User: The target is a DUF1905 domain-containing protein from Streptomyces, possibly just one domain of it. Where does my 71-residue minibinder sit?

Target: MSIVTRLHIDNGELTVRLPWRWALAARRRTVRLPLRFVDEVRVEPNWWRAVRPRPDPGYRFRPGRWCVGEIKHTRGRDFIALRARGPALVVSTSGRQAPYTRLALSTADPEADAARIRQGAKT

Starting binder: QAEKVYKKLKKIFKKEMKKGITHKNFKKAMKKALKVAKKNGATDLILFVVLAFNKEFGLTLAYEEFKDEMQ

This is the structural model for those sequences.
């Protein structure tokens, strides 16, 4: 069974919906990011390269399966929601008011999702 | 099989980091762990070991310098 996040773009906002198990682990069902904060969108071929570990205990994981939650650092926080295989969609942000410095997500079609986000961020 | 490899990688890190929580010992642990992980086609499991030890020891590990070697 392949567990991934689902992305929706509406009214200039990216909404990331977590599958139930990840939502329990992260203690939240959704993550929202206004598209005006999007700086770069890319697909990282190896999911583990999208993670920037810090000693902050804001994340949960099952080795070999998945990792999800916040990684806090001095300039803000990354949100990760990753299965332990395949590529990751990476959304980098700019601006001090951005709710995240970076999103790293497993999705069913990361190339298509990246294109959708880039297009939405242009408007 | 992933559980067996993960436990072996954890043992490598635990053994090296017991000598002292230093950058030198972390690099040695990473090098040893990469050999084992590559042999088992499971280099991504090293991230899970780093995540586990970050929580346990409250460390910031220099994982970034080894990402290119994990391919």
């Amino acid at each position: 069974m392949s567990i991934v996040t689902r992305l929706h773009i509406d009214n200039g906002e990216l909404t990331v919906r977590l599958p139930w198990r990840w939502a329990l682990a992260a203690r939240r069902r959704t993550v929202r990011l206004p598209l005006r904060f999007v700086d770069e969108v890319r697909v990282e071929p190896n999911w583990w390269r999208a993670v920037r570990p810090r000693p902050d205990p804001g994340y949960r994981f099952r080795p070999g399966r998945w990792c999800v939650g916040e990684i806090k650092h001095t300039r803000g926080r990354d949100f990760i929601a990753l299965r332990a295989r395949g590529p990751a969609l990476v959304v980098s942000t700019s601006g001090r008011q951005a709710p995240y410095t970076r999103l790293a997500l497993s999705t069913a079609d990361p190339e298509a999702d990246a294109a959708r986000i880039r297009q939405g961020a242009k408007t | 099989q992933a559980e067996k490899v993960y436990k072996k990688l954890k043992k490598i890190f635990k053994k090296e980091m017991k000598k002292g929580i230093t950058h030198k010992n972390f690099k040695k642990a990473m090098k040893k762990a990469l050999k084992v992980a590559k042999k088992n086609g499971a280099t991504d499991l090293i991230l899970f070991v780093v995540l586990a030890f970050n929580k346990e020891f409250g460390l910031t590990l220099a994982y970034e310098e080894f990402k290119d070697e994990m391919q």

Model: Mainly its third and fourth helices cover a stretch running from the target's helical Trp47, Trp48 and Arg49, through a proline-rich loop, to strand residues Tyr59 and Phe61. Every structure and outcome here is a computed prediction, not a measurement. Each step is compared with the template, the leading design at that point.

User: Suppose the binder gets phenylalanine in place of Tyr6, aspartate in place of Asn54, alanine in place of Glu64 and glutamine in place of Asp68. What happens to binding?

Model: It is predicted to weaken greatly, and no reliable complex emerges. In the template, Asn54 lies against target Arg54, and Asp68 forms a salt bridge with target Arg49. Neutral glutamine cannot keep that charge pairing, but no single swap can be blamed.

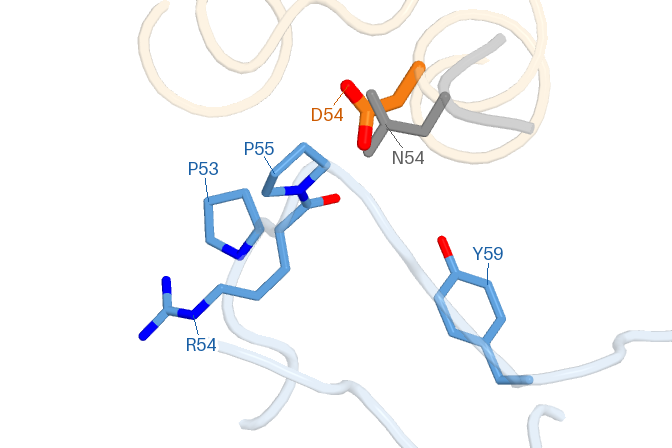
Aspartate in place of Asn54 near target Pro53, Arg54 and Pro55, with the old side chain gray, the new one orange and target residues blue. Throughout, dashed lines are the polar contacts of just the one model drawn; the text follows the consensus of the predictions, so the two can differ.

User: Before I order methionine in place of both Leu51 and Ala52, lysine in place of Leu59 and aspartate in place of Thr60, does that hurt predicted binding?

Model: No, it is predicted to help, and this becomes the template. Thr60 only grazes the target, whereas Asp60 forms a salt bridge with its Arg54, a plausible source of the gain. Met51 keeps leucine's contact with target Tyr59 and Phe61, trading Pro53 and a backbone hydrogen bond for Cys67. Met52 and Lys59 make little contact.

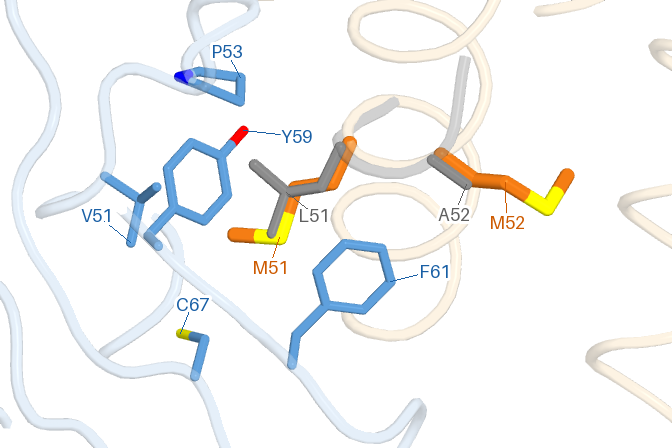
Methionine in place of Leu51 and Ala52, beside target Tyr59, Phe61 and Cys67.

User: Are phenylalanine in place of Tyr63 and leucine in place of Lys67 expected to let it engage more strongly?

Model: No, less strongly, the prediction says. Phe63 still meets target Pro53 but lacks the hydroxyl that bonds to the target's Trp48 backbone. Leu67 touches target Trp48 and Arg49 but loses lysine's hydrogen bonds to the backbone of Arg49 and Val51. Either loss could matter.

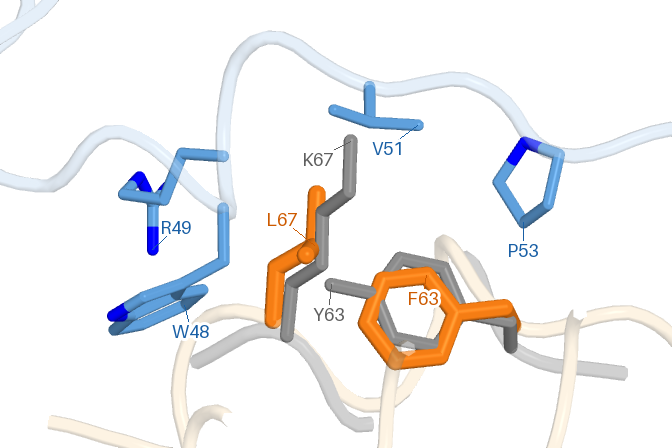
Leucine in place of Lys67 and phenylalanine in place of Tyr63, near target Trp48, Arg49, Val51 and Pro53.

User: If my goal is higher predicted affinity, is it worth making arginine in place of Lys59, lysine in place of Asp60 and glutamine in place of Glu64?

Model: No, it is expected to bind much worse. Lys60 replaces the salt bridge to target Arg54 with a nearby like charge, so repulsion is a reasonable suspect. Positions 59 and 64 have little contact before or after.

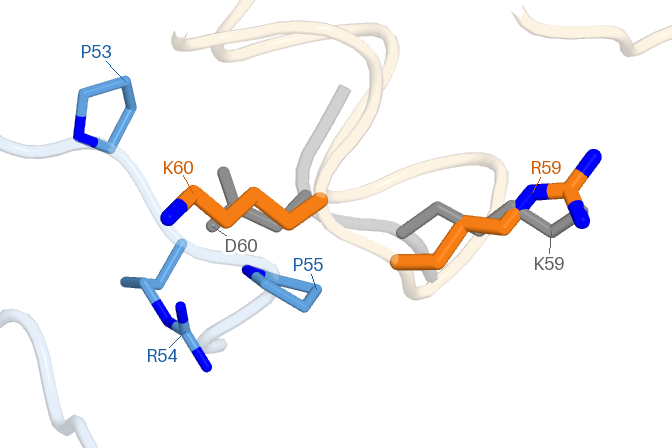
Lysine in place of Asp60 and arginine in place of Lys59, near target Arg54 and Pro55.

User: What happens with glutamate in place of Lys59, phenylalanine in place of Tyr63 and arginine in place of Lys67?

Model: Modelled binding weakens. Arg67 keeps hydrogen bonds to target Arg49 but loses the one to Val51, and brings its positive charge close to that target arginine. Phe63 again gives up its hydrogen bond, while Glu59 stays peripheral.

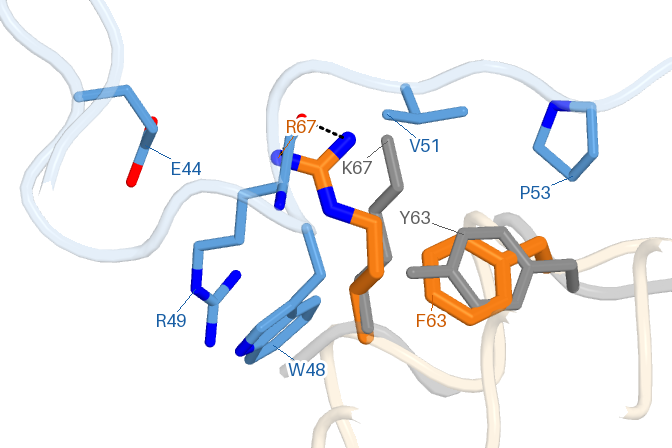
Arginine in place of Lys67 and phenylalanine in place of Tyr63, near target Trp48, Arg49, Val51 and Pro53.

User: Do glutamine in place of Asn54 and phenylalanine in place of Tyr63 hurt?

Model: No, they are expected to help, and both enter the template. Like asparagine, Gln54 bonds to the target's Pro53 backbone and rests against Pro55, so its contacts don't explain the gain. Elsewhere, binder Asp44 gains a hydrogen bond to target Trp47, and Glu64 meets target Arg52. Tyrosine's hydroxyl appears dispensable, which casts suspicion on the Lys67 swaps in the earlier steps.

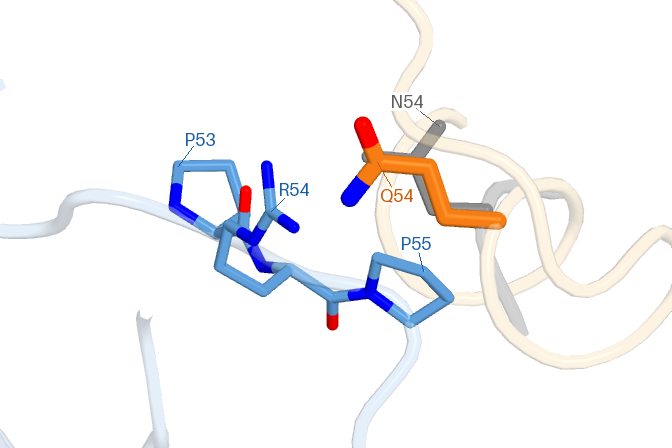
Glutamine in place of Asn54, beside target Pro53, Arg54 and Pro55.

User: Will serine in place of Lys55 and proline in place of Gly58 strengthen the predicted grip?

Model: No, the modelled grip is far weaker. Lys55 lies along target Tyr59 and Phe61 and bonds to the backbone of Asp56 and Tyr59. Short serine only meets target Pro57. Pro58 hardly contacts the target but may strain the binder's loop, and binder Gln54 loses its hydrogen bond.

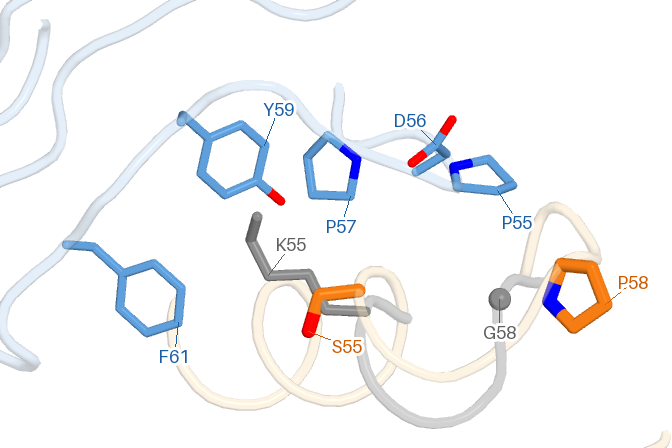
Serine in place of Lys55 and proline in place of Gly58, near target Asp56, Pro57, Tyr59 and Phe61.

User: Is it worth synthesizing tyrosine in place of both Leu45 and Glu64, valine in place of Gln54 and glutamate in place of Lys55?

Model: No, it is predicted to bind far worse, with no dependable placement. Valine and glutamate cannot donate the side-chain hydrogen bonds that Gln54 and Lys55 offer the target's backbone. The bulky tyrosines may also contribute.

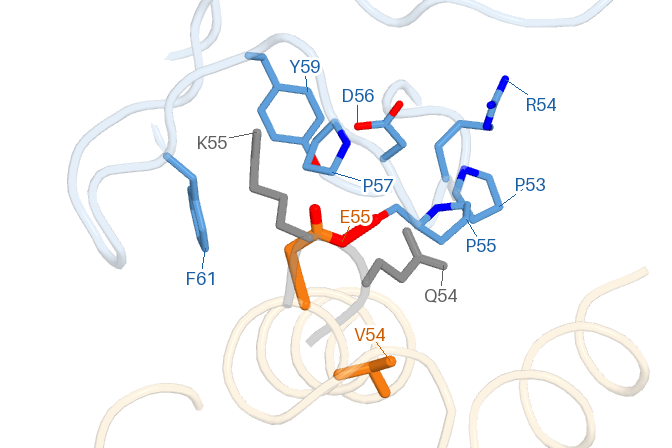
Glutamate in place of Lys55 and valine in place of Gln54, near target Pro53, Pro55, Asp56 and Tyr59.

User: Suppose I put aspartate in place of both Phe48 and Gln71, and leucine in place of Lys59?

Model: Computed binding falls sharply, and the complex becomes uncertain. Phe48 nestles among target Trp47, Phe61, Pro63, Trp66 and Ala84, where burying a charge should be costly. That seems likelier to matter than Gln71 beside target Arg49 or the peripheral Lys59.

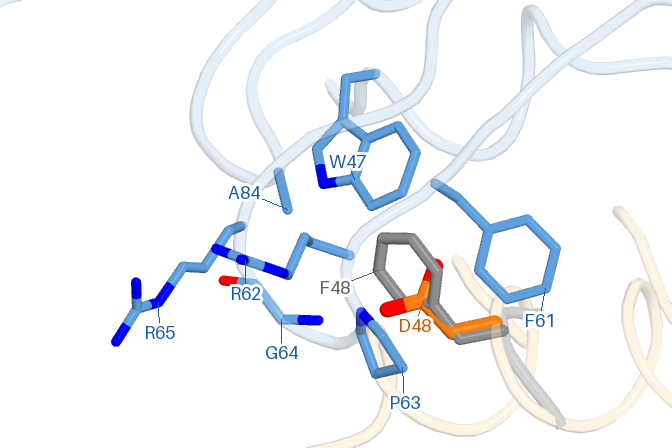
Aspartate in place of Phe48, laid onto the template's pose among target Trp47, Phe61, Pro63 and Ala84.

User: Would glutamine in place of Asp44 and valine in place of Lys59 do harm?

Model: Yes, predicted binding suffers badly, leaving no trustworthy arrangement. Asp44 touches target Trp47 and Trp48 and hydrogen-bonds to the former, a fit that longer glutamine may disturb. Valine could instead upset the binder's loop.

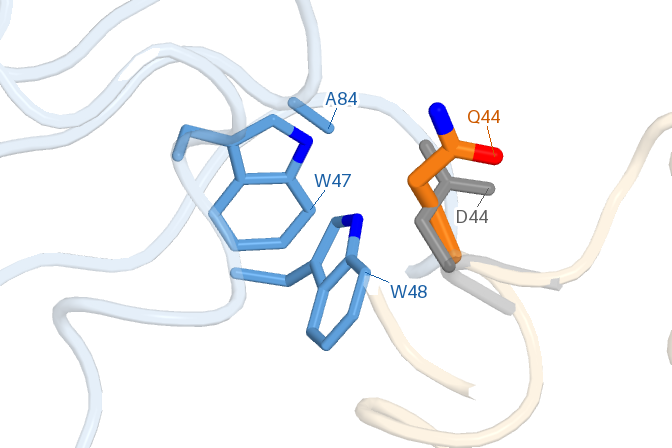
Glutamine in place of Asp44, laid onto the template's pose near target Trp47 and Trp48.

User: Is tyrosine in place of both Leu47 and Gly58 expected to give a stronger hold?

Model: No, a much weaker one is predicted, without a settled binding mode. Leu47 fits among target Trp47, Trp48, Val51 and Pro53, where a larger ring may be awkward. Losing glycine's flexibility could also matter.

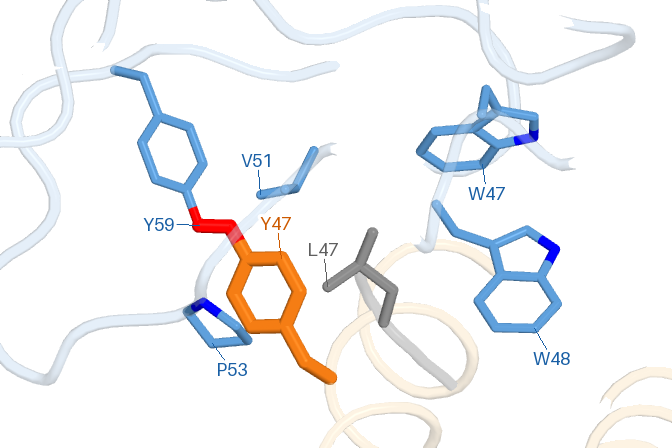
Tyrosine in place of Leu47, near target Trp47, Trp48, Val51 and Pro53.

User: Are aspartate in place of Ala2, tyrosine in place of His23 and valine in place of Thr43 worth making?

Model: Yes, they improve predicted binding, and this is the new template. Val43 leans against target Trp48, where threonine has no lasting contact, and its nonpolar side chain suits that ring. Positions 2 and 23 stay off the interface, though indirect effects are possible. The gain comes despite Asp44 losing its hydrogen bond to target Trp47.

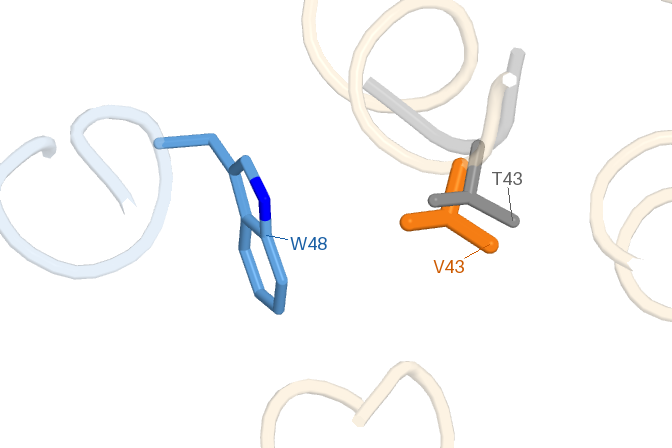
Valine in place of Thr43, beside target Trp48.

User: What would lysine in place of Glu3 and alanine in place of Met52 do?

Model: Little change is predicted, so the template stays. Position 3 is away from the target, and alanine touches target Phe61 as methionine does, suggesting that extra length adds little.

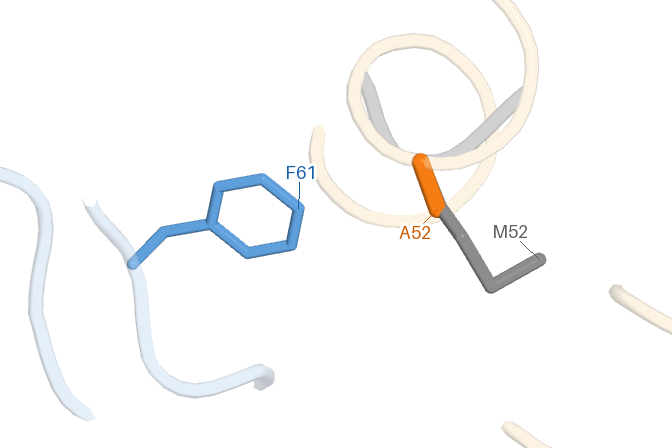
Alanine in place of Met52, beside target Phe61.

User: Before I order leucine in place of Met51 and tryptophan in place of Lys55, do they hurt?

Model: Yes, computed binding drops steeply, and no convincing complex forms. Both template residues lie against target Tyr59 and Phe61. Leucine is accommodated in the starting design, so suspicion falls on bulky tryptophan and the loss of lysine's bonds to the target's backbone.

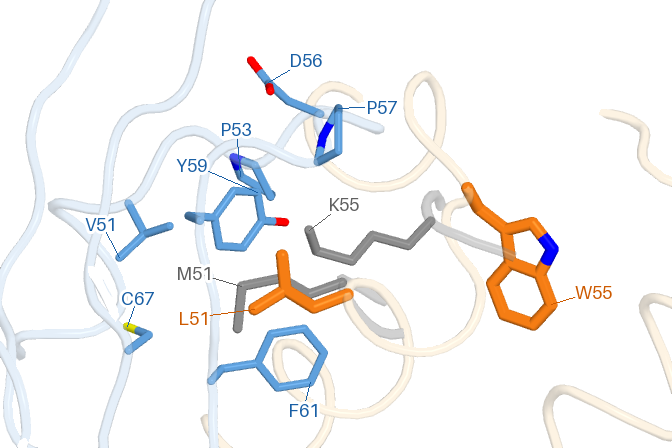
Leucine in place of Met51 and tryptophan in place of Lys55, laid onto the template's pose near target Asp56, Tyr59 and Phe61.

User: With serine in place of Phe48 and aspartate in place of Glu64, will the modelled binder engage more strongly?

Model: No, far less strongly by prediction, with the placement unresolved. Small, polar serine cannot fill the space by target Trp47, Phe61 and Trp66, which suggests the ring itself matters. Shortening Glu64, which touches target Arg52, may add to the loss.

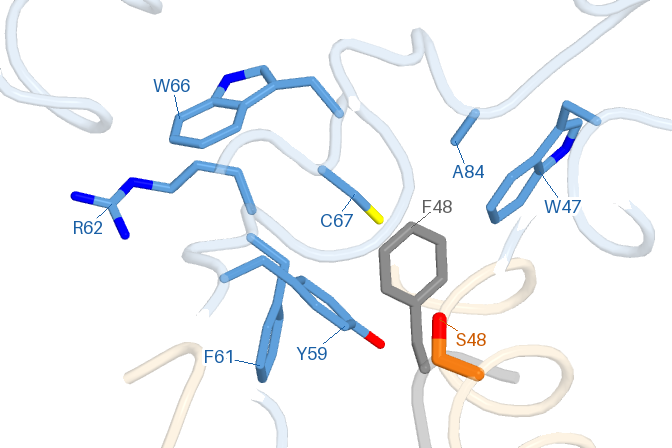
Serine in place of Phe48, near target Trp47, Phe61, Trp66 and Ala84.

User: Is tryptophan in place of Leu47, with aspartate in place of Met52, worth synthesizing?

Model: No, it is expected to bind much worse. The new tryptophan bonds to the target's Val51 backbone but loses leucine's contact with target Trp47. Asp52 only skims target Phe61, a poor partner for a negative charge. Binder Lys55 also loses its hold on target Asp56 and Tyr59's side chain.

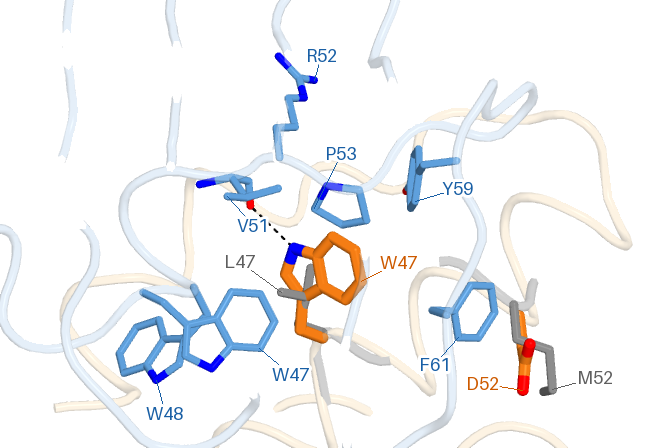
Tryptophan in place of Leu47 and aspartate in place of Met52, near target Trp47, Val51 and Phe61.

User: Which design comes out on top?

Model: The template that gains Asp2, Tyr23 and Val43, while carrying Met51, Met52, Gln54, Lys59, Asp60 and Phe63. It is predicted to bind far better than the start, with a confidently modelled interface.

Final binder: QDEKVYKKLKKIFKKEMKKGITYKNFKKAMKKALKVAKKNGAVDLILFVVMMFQKEFGKDLAFEEFKDEMQ

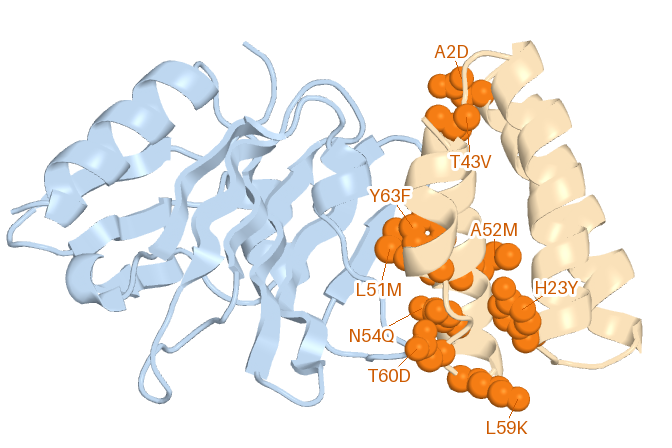
The final complex, with the target pale blue, the binder pale orange and side chains that differ from the start as orange spheres.

User: What does this target want from a binder?

Model: The predictions favor a nonpolar center: aromatic Phe48 among the target's rings, medium-sized Leu47 and Val43 by target Trp48, Met51 against target Tyr59 and Phe61, and Phe63 on target Pro53. Binder position 52 accepts alanine or methionine.

Around that center, they favor Gln54, Lys55 and Lys67 donating hydrogen bonds to the target's backbone, acidic Asp60 and Asp68 facing target Arg54 and Arg49, and Asp44 kept beside target Trp47.

They disfavor small polar residues at binder position 48, large rings at 47, positive charge at 60, and replacing Lys55 or Lys67. Because the swaps come in groups, each preference remains an inference.